Nanobody edits against a bacterial toxin

Target, a bacterial toxin: MSSGKTRQYRLSPRALSDLDDIWRYTAETRSIEQADQYIDELVRMLATIAAMPTLARECSEFTPPVRIHLHEGRLIVYRIADDHVAILRLLGGRQDWVSILKSADL

Starting nanobody, numbered sequentially along the chain: EVQLVESGGGLVQPGGSLTLSCAASGFTGDYLYQAWYRQAPGKKRELVAAITYGGRIFYMDSVKGRFTISRDNAKNSVYLQMNSLRAEDTAVYYCARKYVGPTATISWGQGTLVTVSS

Predicted starting complex, target first:
Amino acid sequence: MSSGKTRQYRLSPRALSDLDDIWRYTAETRSIEQADQYIDELVRMLATIAAMPTLARECSEFTPPVRIHLHEGRLIVYRIADDHVAILRLLGGRQDWVSILKSADL
Amino acid sequence: EVQLVESGGGLVQPGGSLTLSCAASGFTGDYLYQAWYRQAPGKKRELVAAITYGGRIFYMDSVKGRFTISRDNAKNSVYLQMNSLRAEDTAVYYCARKYVGPTATISWGQGTLVTVSS
Repeated sequence: MSSGKTRQYRLSPRALSDLDDIWRYTAETRSIEQADQYIDELVRMLATIAAMPTLARECSEFTPPVRIHLHEGRLIVYRIADDHVAILRLLGGRQDWVSILKSADL
Repeated sequence: EVQLVESGGGLVQPGGSLTLSCAASGFTGDYLYQAWYRQAPGKKRELVAAITYGGRIFYMDSVKGRFTISRDNAKNSVYLQMNSLRAEDTAVYYCARKYVGPTATISWGQGTLVTVSS
């Protein structure tokens, strides 16, 4: 990767686990090739978010506040840190994501 | 910048066993899975077995029950135990890591040849 001044993203441990689950599900139900392709698509979107981190509004109803970007049925939950964008979760739209995000304060 | 080095390939008779090893060194970054792929002459490279960062394991159908992927995090190594080998298992086997950094990439080892022949 060439050096750049663009803010980078970092995956939380839970976000990496979300990607693990996404890859496994897609590999088991579709194909390995499609699973890798879908992960590649998500990673490109994470890079786009890192380059334009204020694209999604901050949702203050959560503690701490988070930003949520919807990409083709996948909710990418993140926050802006001083030197990076912290990717917190990658959730499915059919999951009870509101309850998931509210319980993270516990 | 990660370097993946396979070892353990060789010639074996049908029904035999081999253990492949892959040692990783250098930058390791955030990865999604470590895997063994194989490529037989004239065929596409195919995933044989994978172990995800979280420890979940996947096998292609034709090797289930015969091959076992495992890892030793202290040695930064991944292994493939191959039992009940068949002629169709003949291939160059590659260790791989799929990364999930700013650009998703797969890093490959140099490969180790497994030949199953009478």

Every binding outcome here, like every structure, comes from prediction rather than measurement.

1. P102G edits a CDR3 proline that only grazes target Y9. The calculation favors it, and it becomes the parent, the design on which edits are tried. G102 takes over the backbone hydrogen bond to target Y9 from binder G101. Glycine has the backbone NH and flexibility that proline lacks, which probably helps the loop meet this target strand.

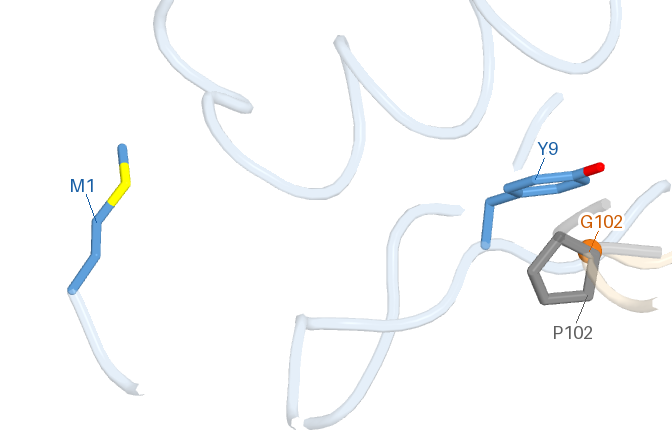
P102G near target M1 and Y9, with the old side chain in gray, the new in orange and target residues in blue. Dashes in these pictures mark polar contacts in a single prediction; the discussion ignores those that don't recur across predictions.

2. K98R replaces a CDR3 lysine that rests against target D36 and I39 and forms a salt bridge with D40. Predicted affinity is lower, so the lysine stays. Arginine pairs with both aspartates but leaves I39, and binder F58 loses target E28. The added charge pairing may not repay the lost packing.

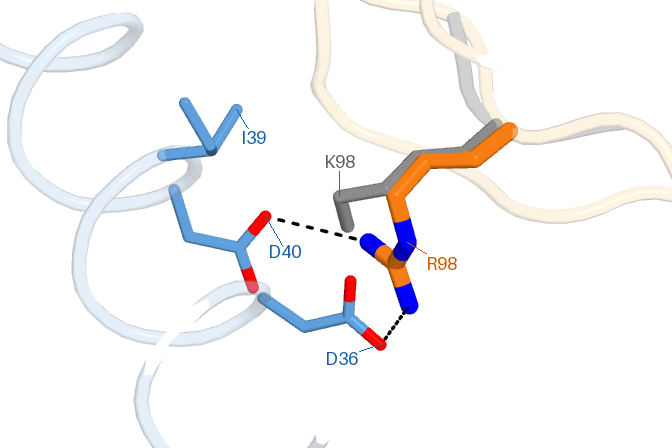
K98R beside target D36, I39 and D40.

3. Y53F, at a CDR2 tyrosine touching target L16, is combined with K98R, at the lysine facing target D36, I39 and D40. The calculation disfavors the pair. F53 merely brushes target D20, binder L32 loses that aspartate, and R98 behaves as before. The arginine alone could account for the decline.

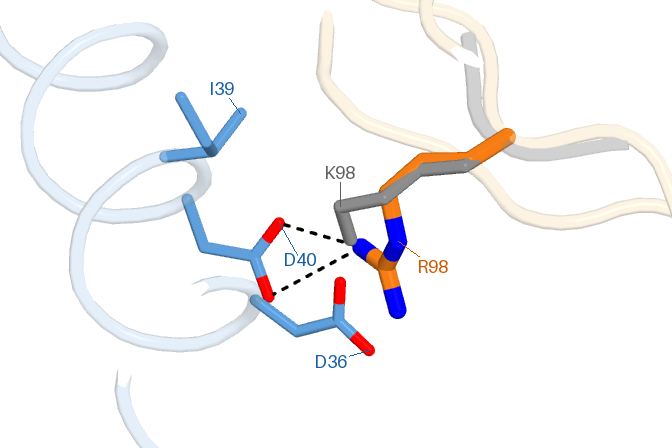
This candidate's K98R edit, with target D36, I39 and D40.

4. L32W changes a CDR1 leucine lying against target L19, D20, W23 and I39, while F58Y changes a CDR2 ring touching target W23, R24, A27 and E28. The predicted effect is neutral, and neither is kept. W32 reaches target L11, and Y58 meets W23 and I32. Binder Y33 loses target D36, while binder Y53 trades L16 for L19, W23 and a backbone hydrogen bond to D20. Gains and losses may cancel in this rearranged interface.

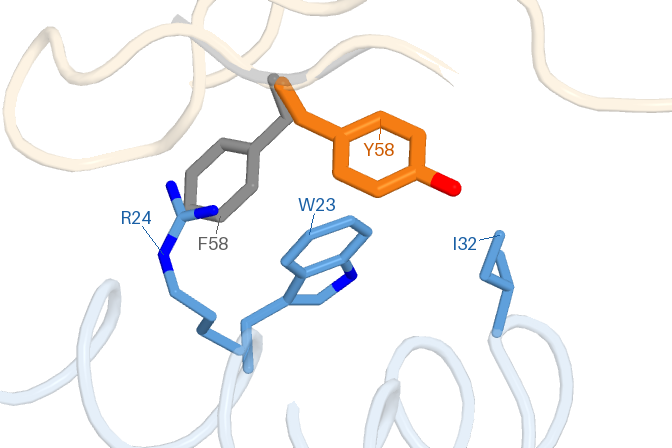
F58Y with target W23, R24 and I32, the parent superimposed on the new pose.

5. L32K and V100S replace the leucine beside target L19, D20, W23 and I39 and a CDR3 valine that contacts target L11, L19 and V43 and hydrogen-bonds through its backbone to Y9. Predicted affinity is far lower, and both are dropped. The binder cannot be placed reliably. Putting charged and polar groups against a largely hydrophobic patch is a plausible cause.

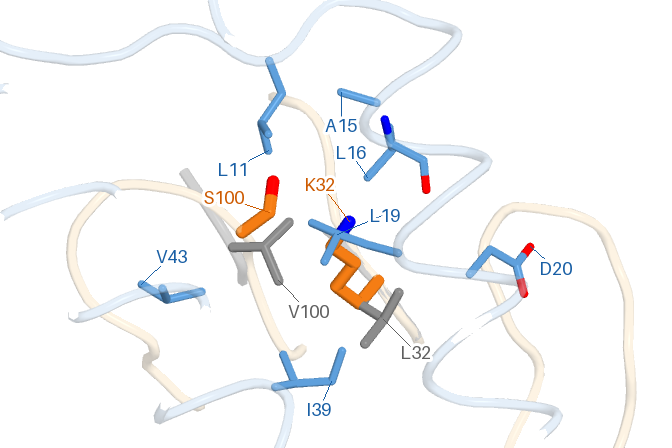
L32K and V100S overlaid on the parent's pose, near target L11, L19, D20, I39 and V43.

6. Y33L edits a CDR1 tyrosine that lies against target W23 and D36 and hydrogen-bonds to the latter. The predicted effect is strongly negative, so Y33 stays. Leucine retains only W23. This position seems to need the tyrosine's reach and hydroxyl to span the tryptophan and the acid.

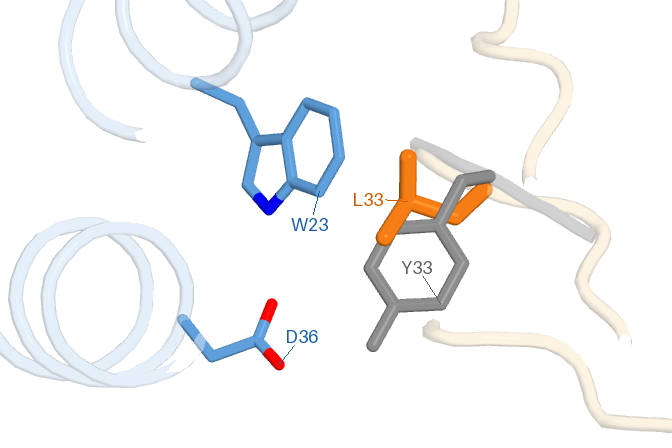
Y33L with target W23 and D36.

7. F58N and V100Y change the ring over target W23, R24, A27 and E28 and the valine at target Y9, L11, L19 and V43. The calculation strongly disfavors this candidate. N58 touches W23 and I32, Y100 keeps only L11, and binder L32 loses target L19, D20 and W23. An oversized tyrosine may be prying the surfaces apart, though the asparagine could contribute.

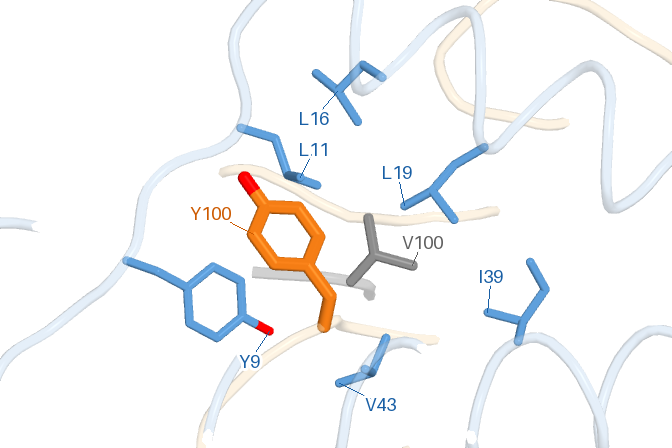
V100Y among target Y9, L11, L16, L19, I39 and V43.

8. F58Y, now alone, adds a hydroxyl to the ring contacting target W23, R24, A27 and E28. Predicted affinity is essentially unchanged, and the parent stands. Y58 sits against W23 and I32, suggesting that this arrangement serves about as well.

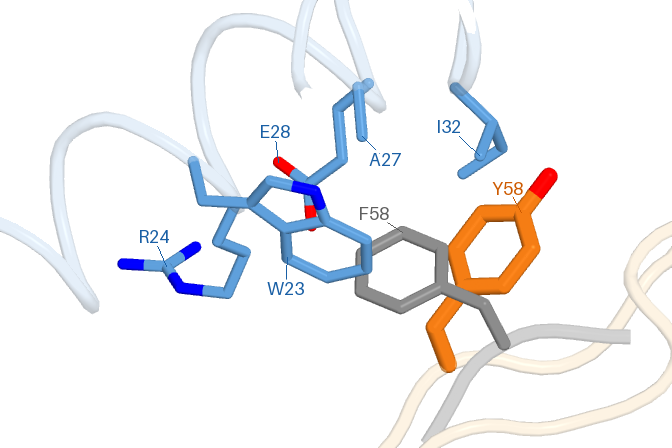
F58Y with target W23, R24, A27, E28 and I32.

9. K98R and V100I enlarge the lysine at target D36, I39 and D40 and the valine at L11, L19 and V43. The predicted effect is negative. R98 again exchanges I39 for a D36 salt bridge, and I100 keeps its backbone bond to target Y9 but loses L19. Binder G102 also loses its Y9 bond, and binder L32 its D20 contact. Since K98R is disfavored alone, isoleucine's share is unclear.

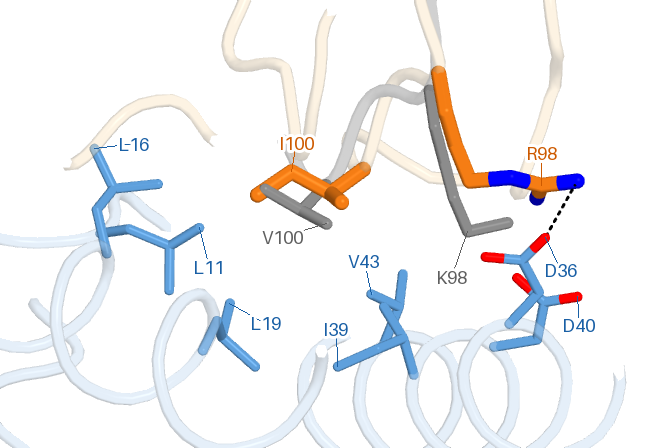
V100I and K98R with target L11, L19, D36, I39, D40 and V43.

10. D30E lengthens a CDR1 aspartate touching target L16, and R56V replaces a CDR2 arginine lying against the similarly charged target R24. The calculation is indifferent, so neither carries forward. E30 skims target R10 and L11, while V56 still touches R24. Any relief of repulsion may be offset by losing L16.

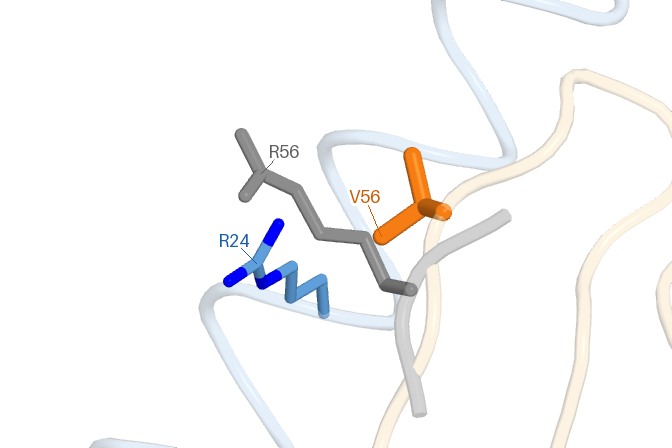
R56V next to target R24.

11. F58L replaces the ring at target W23, R24, A27 and E28, and G101S edits a CDR3 glycine in faint contact with target Y9. Predicted affinity is higher, and both enter the parent. L58 meets W23 and I32, while S101 still only grazes Y9. The contacts do not explain the gain, since the neutral F58Y reaches the same partners.

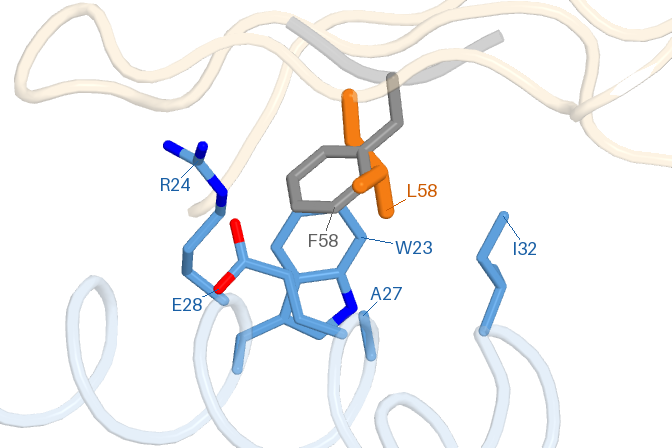
F58L with target W23, R24, A27, E28 and I32.

12. L32M and V100F alter the leucine at target L19, D20, W23 and I39 and the valine at Y9, L11, L19 and V43. The pair is heavily disfavored by the calculation. M32 loses L19, and F100 lies against target L16, L19 and I39. The backbone bonds to Y9 vanish, and binder A104 leaves V43. As with tyrosine, a ring at position 100 probably displaces CDR3.

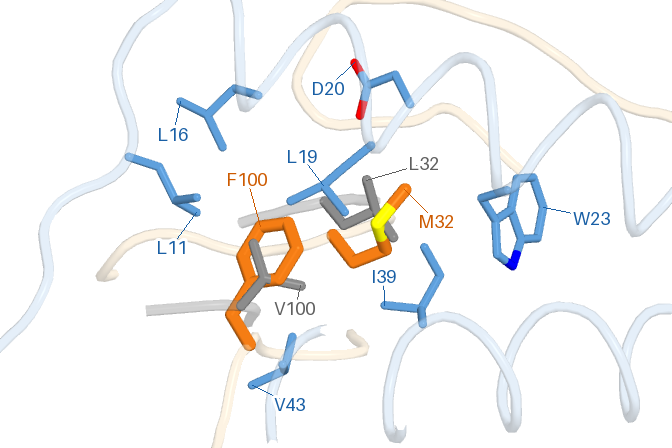
V100F and L32M among target L11, L16, L19, W23, I39 and V43.

13. Y53F alone removes the hydroxyl from the tyrosine against target L16. The predicted effect is negligible, and Y53 is retained. Phenylalanine keeps that contact, so the hydroxyl appears dispensable in this parent.

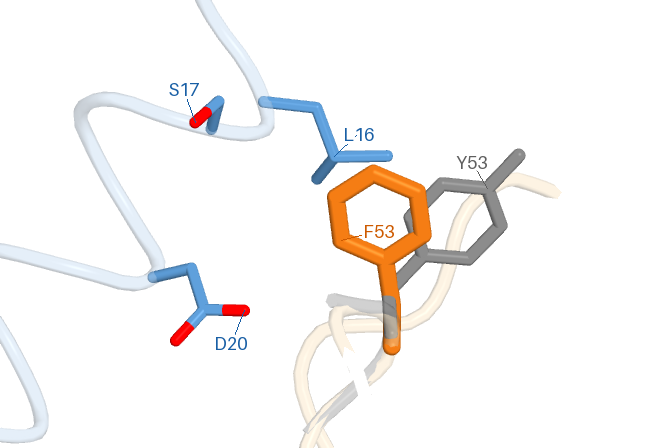
Y53F near target L16, S17 and D20.

14. Y53I changes the same ring at target L16, while A104W enlarges a CDR3 alanine touching target D40 and V43. Predicted affinity falls sharply, and no trustworthy pose emerges. Tryptophan may not fit where alanine sits against the helix, but the two edits cannot be separated.

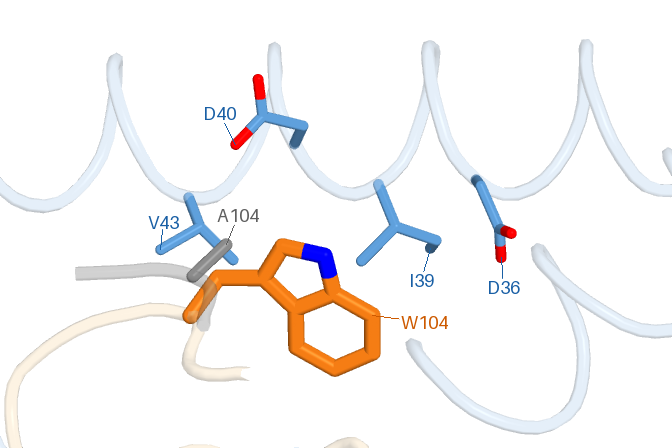
A104W with target D36, I39, D40 and V43.

15. G54K edits a CDR2 glycine whose backbone hydrogen-bonds to target D20, and R56Y replaces the arginine that now touches target R24 and pairs with D21. The calculation favors this candidate, making it the parent. K54 keeps the backbone bond, takes over the D21 salt bridge and hydrogen-bonds to target S17. Y56 lies along target W23, R24 and E28, hydrogen-bonding to E28, and binder Y53 gains a backbone bond to D20. Together the edits plausibly place positive charge by the acids while removing it from beside R24.

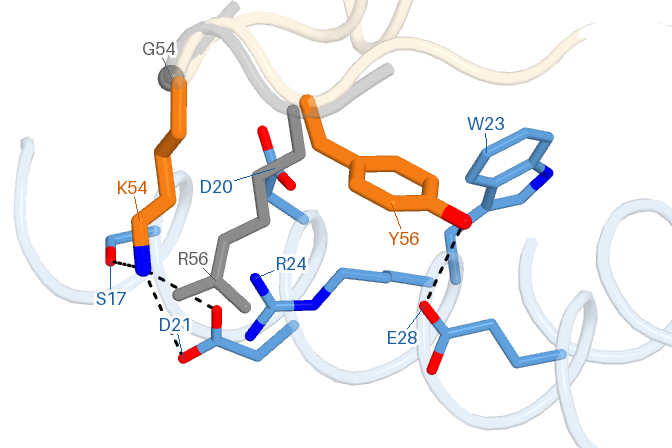
R56Y and G54K with target S17, D20, D21, W23, R24 and E28.

16. D30R and V100M replace the aspartate at target L16 and the valine at L11, L19 and V43. The predicted effect is negative, and the parent stands. R30 hydrogen-bonds to the backbone of target L11. M100 keeps the backbone bond to target Y9 but swaps V43 for L16, perhaps fitting less snugly than valine. Either edit could be responsible.

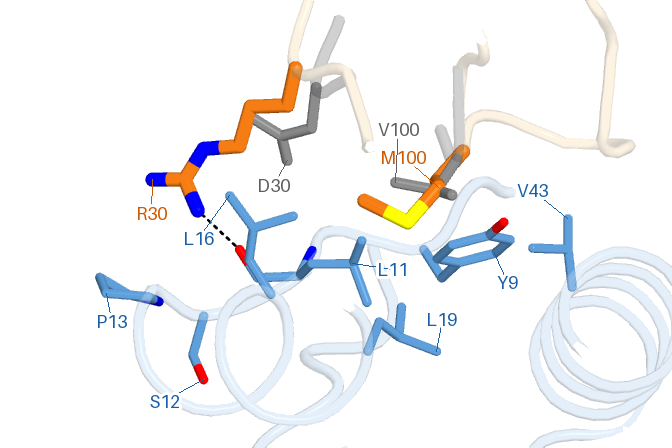
V100M and D30R near target Y9, L11, L16, L19 and V43.

17. Y56E and K98E replace the tyrosine along target W23, R24 and E28 and the lysine paired with target D40. Predicted affinity is much lower, with no dependable placement of the binder. Repulsion is a likely reason, as E56 would face target E28, and E98 would face D36 and D40.

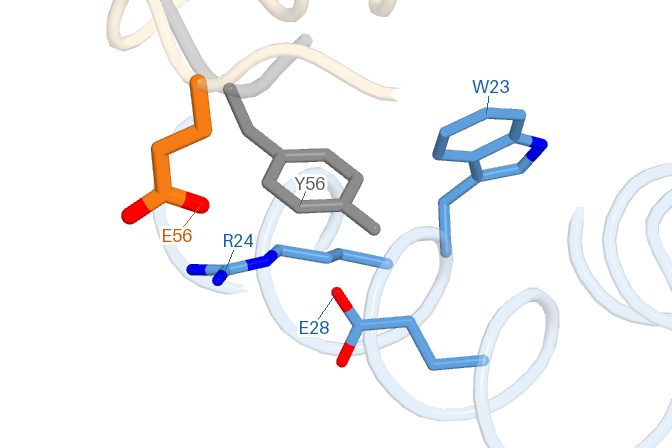
Y56E with target W23, R24 and E28.

18. Y53K and Y56R change the tyrosine at target L16 and D20 and the one along W23, R24 and E28. The calculation disfavors them, and neither is kept. K53 only skims its partners, and R56 touches just the like-charged R24, although binder A50 gains target W23. Lost ring packing and renewed repulsion probably outweigh that addition.

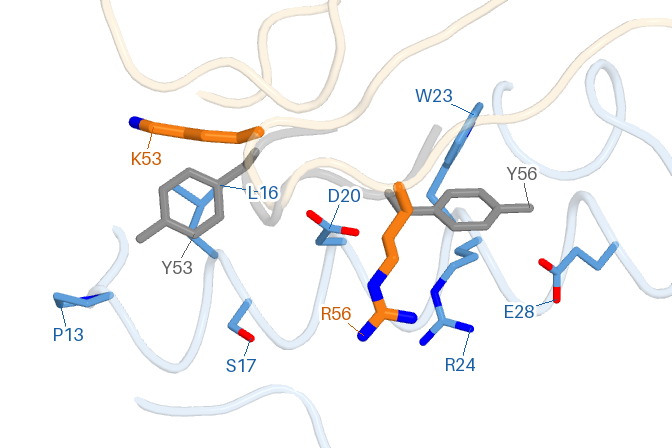
Y56R and Y53K with target L16, D20, W23, R24 and E28.

The best design is candidate 15, carrying G54K, R56Y, F58L, G101S and P102G. Its predicted affinity is far higher than the starting nanobody's, and its interface is modelled with confidence.

Final sequence: EVQLVESGGGLVQPGGSLTLSCAASGFTGDYLYQAWYRQAPGKKRELVAAITYKGYILYMDSVKGRFTISRDNAKNSVYLQMNSLRAEDTAVYYCARKYVSGTATISWGQGTLVTVSS

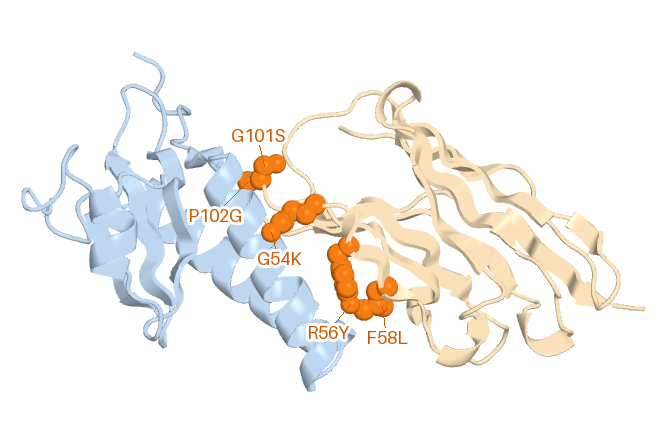
The final complex, with the target in pale blue, the binder in pale orange and side chains that differ from the start as orange spheres.

Against this toxin, the predictions favor a modestly sized hydrophobic center. Binder L32 and V100 cover target L11, L19, W23, I39 and V43, with the small A104 alongside and L47 and L58 against target I32. Binder Y33 links target W23 to D36, and leucine is a poor substitute. Glycine at binder position 102 allows a backbone bond to target Y9.

Around that center, the calculation prefers matched polar chemistry: binder K98 at target D40, K54 at target S17 and D21, and Y56 across target R24 and E28. Binder T52 hydrogen-bonds to target D20, and either tyrosine or phenylalanine at 53 can cover target L16. The predictions argue against arginine at 98. On the less direct evidence of paired edits, they also discourage aromatic bulk at 100 or 104, polar replacements at 32 and 100, and acids facing the target's own acidic residues.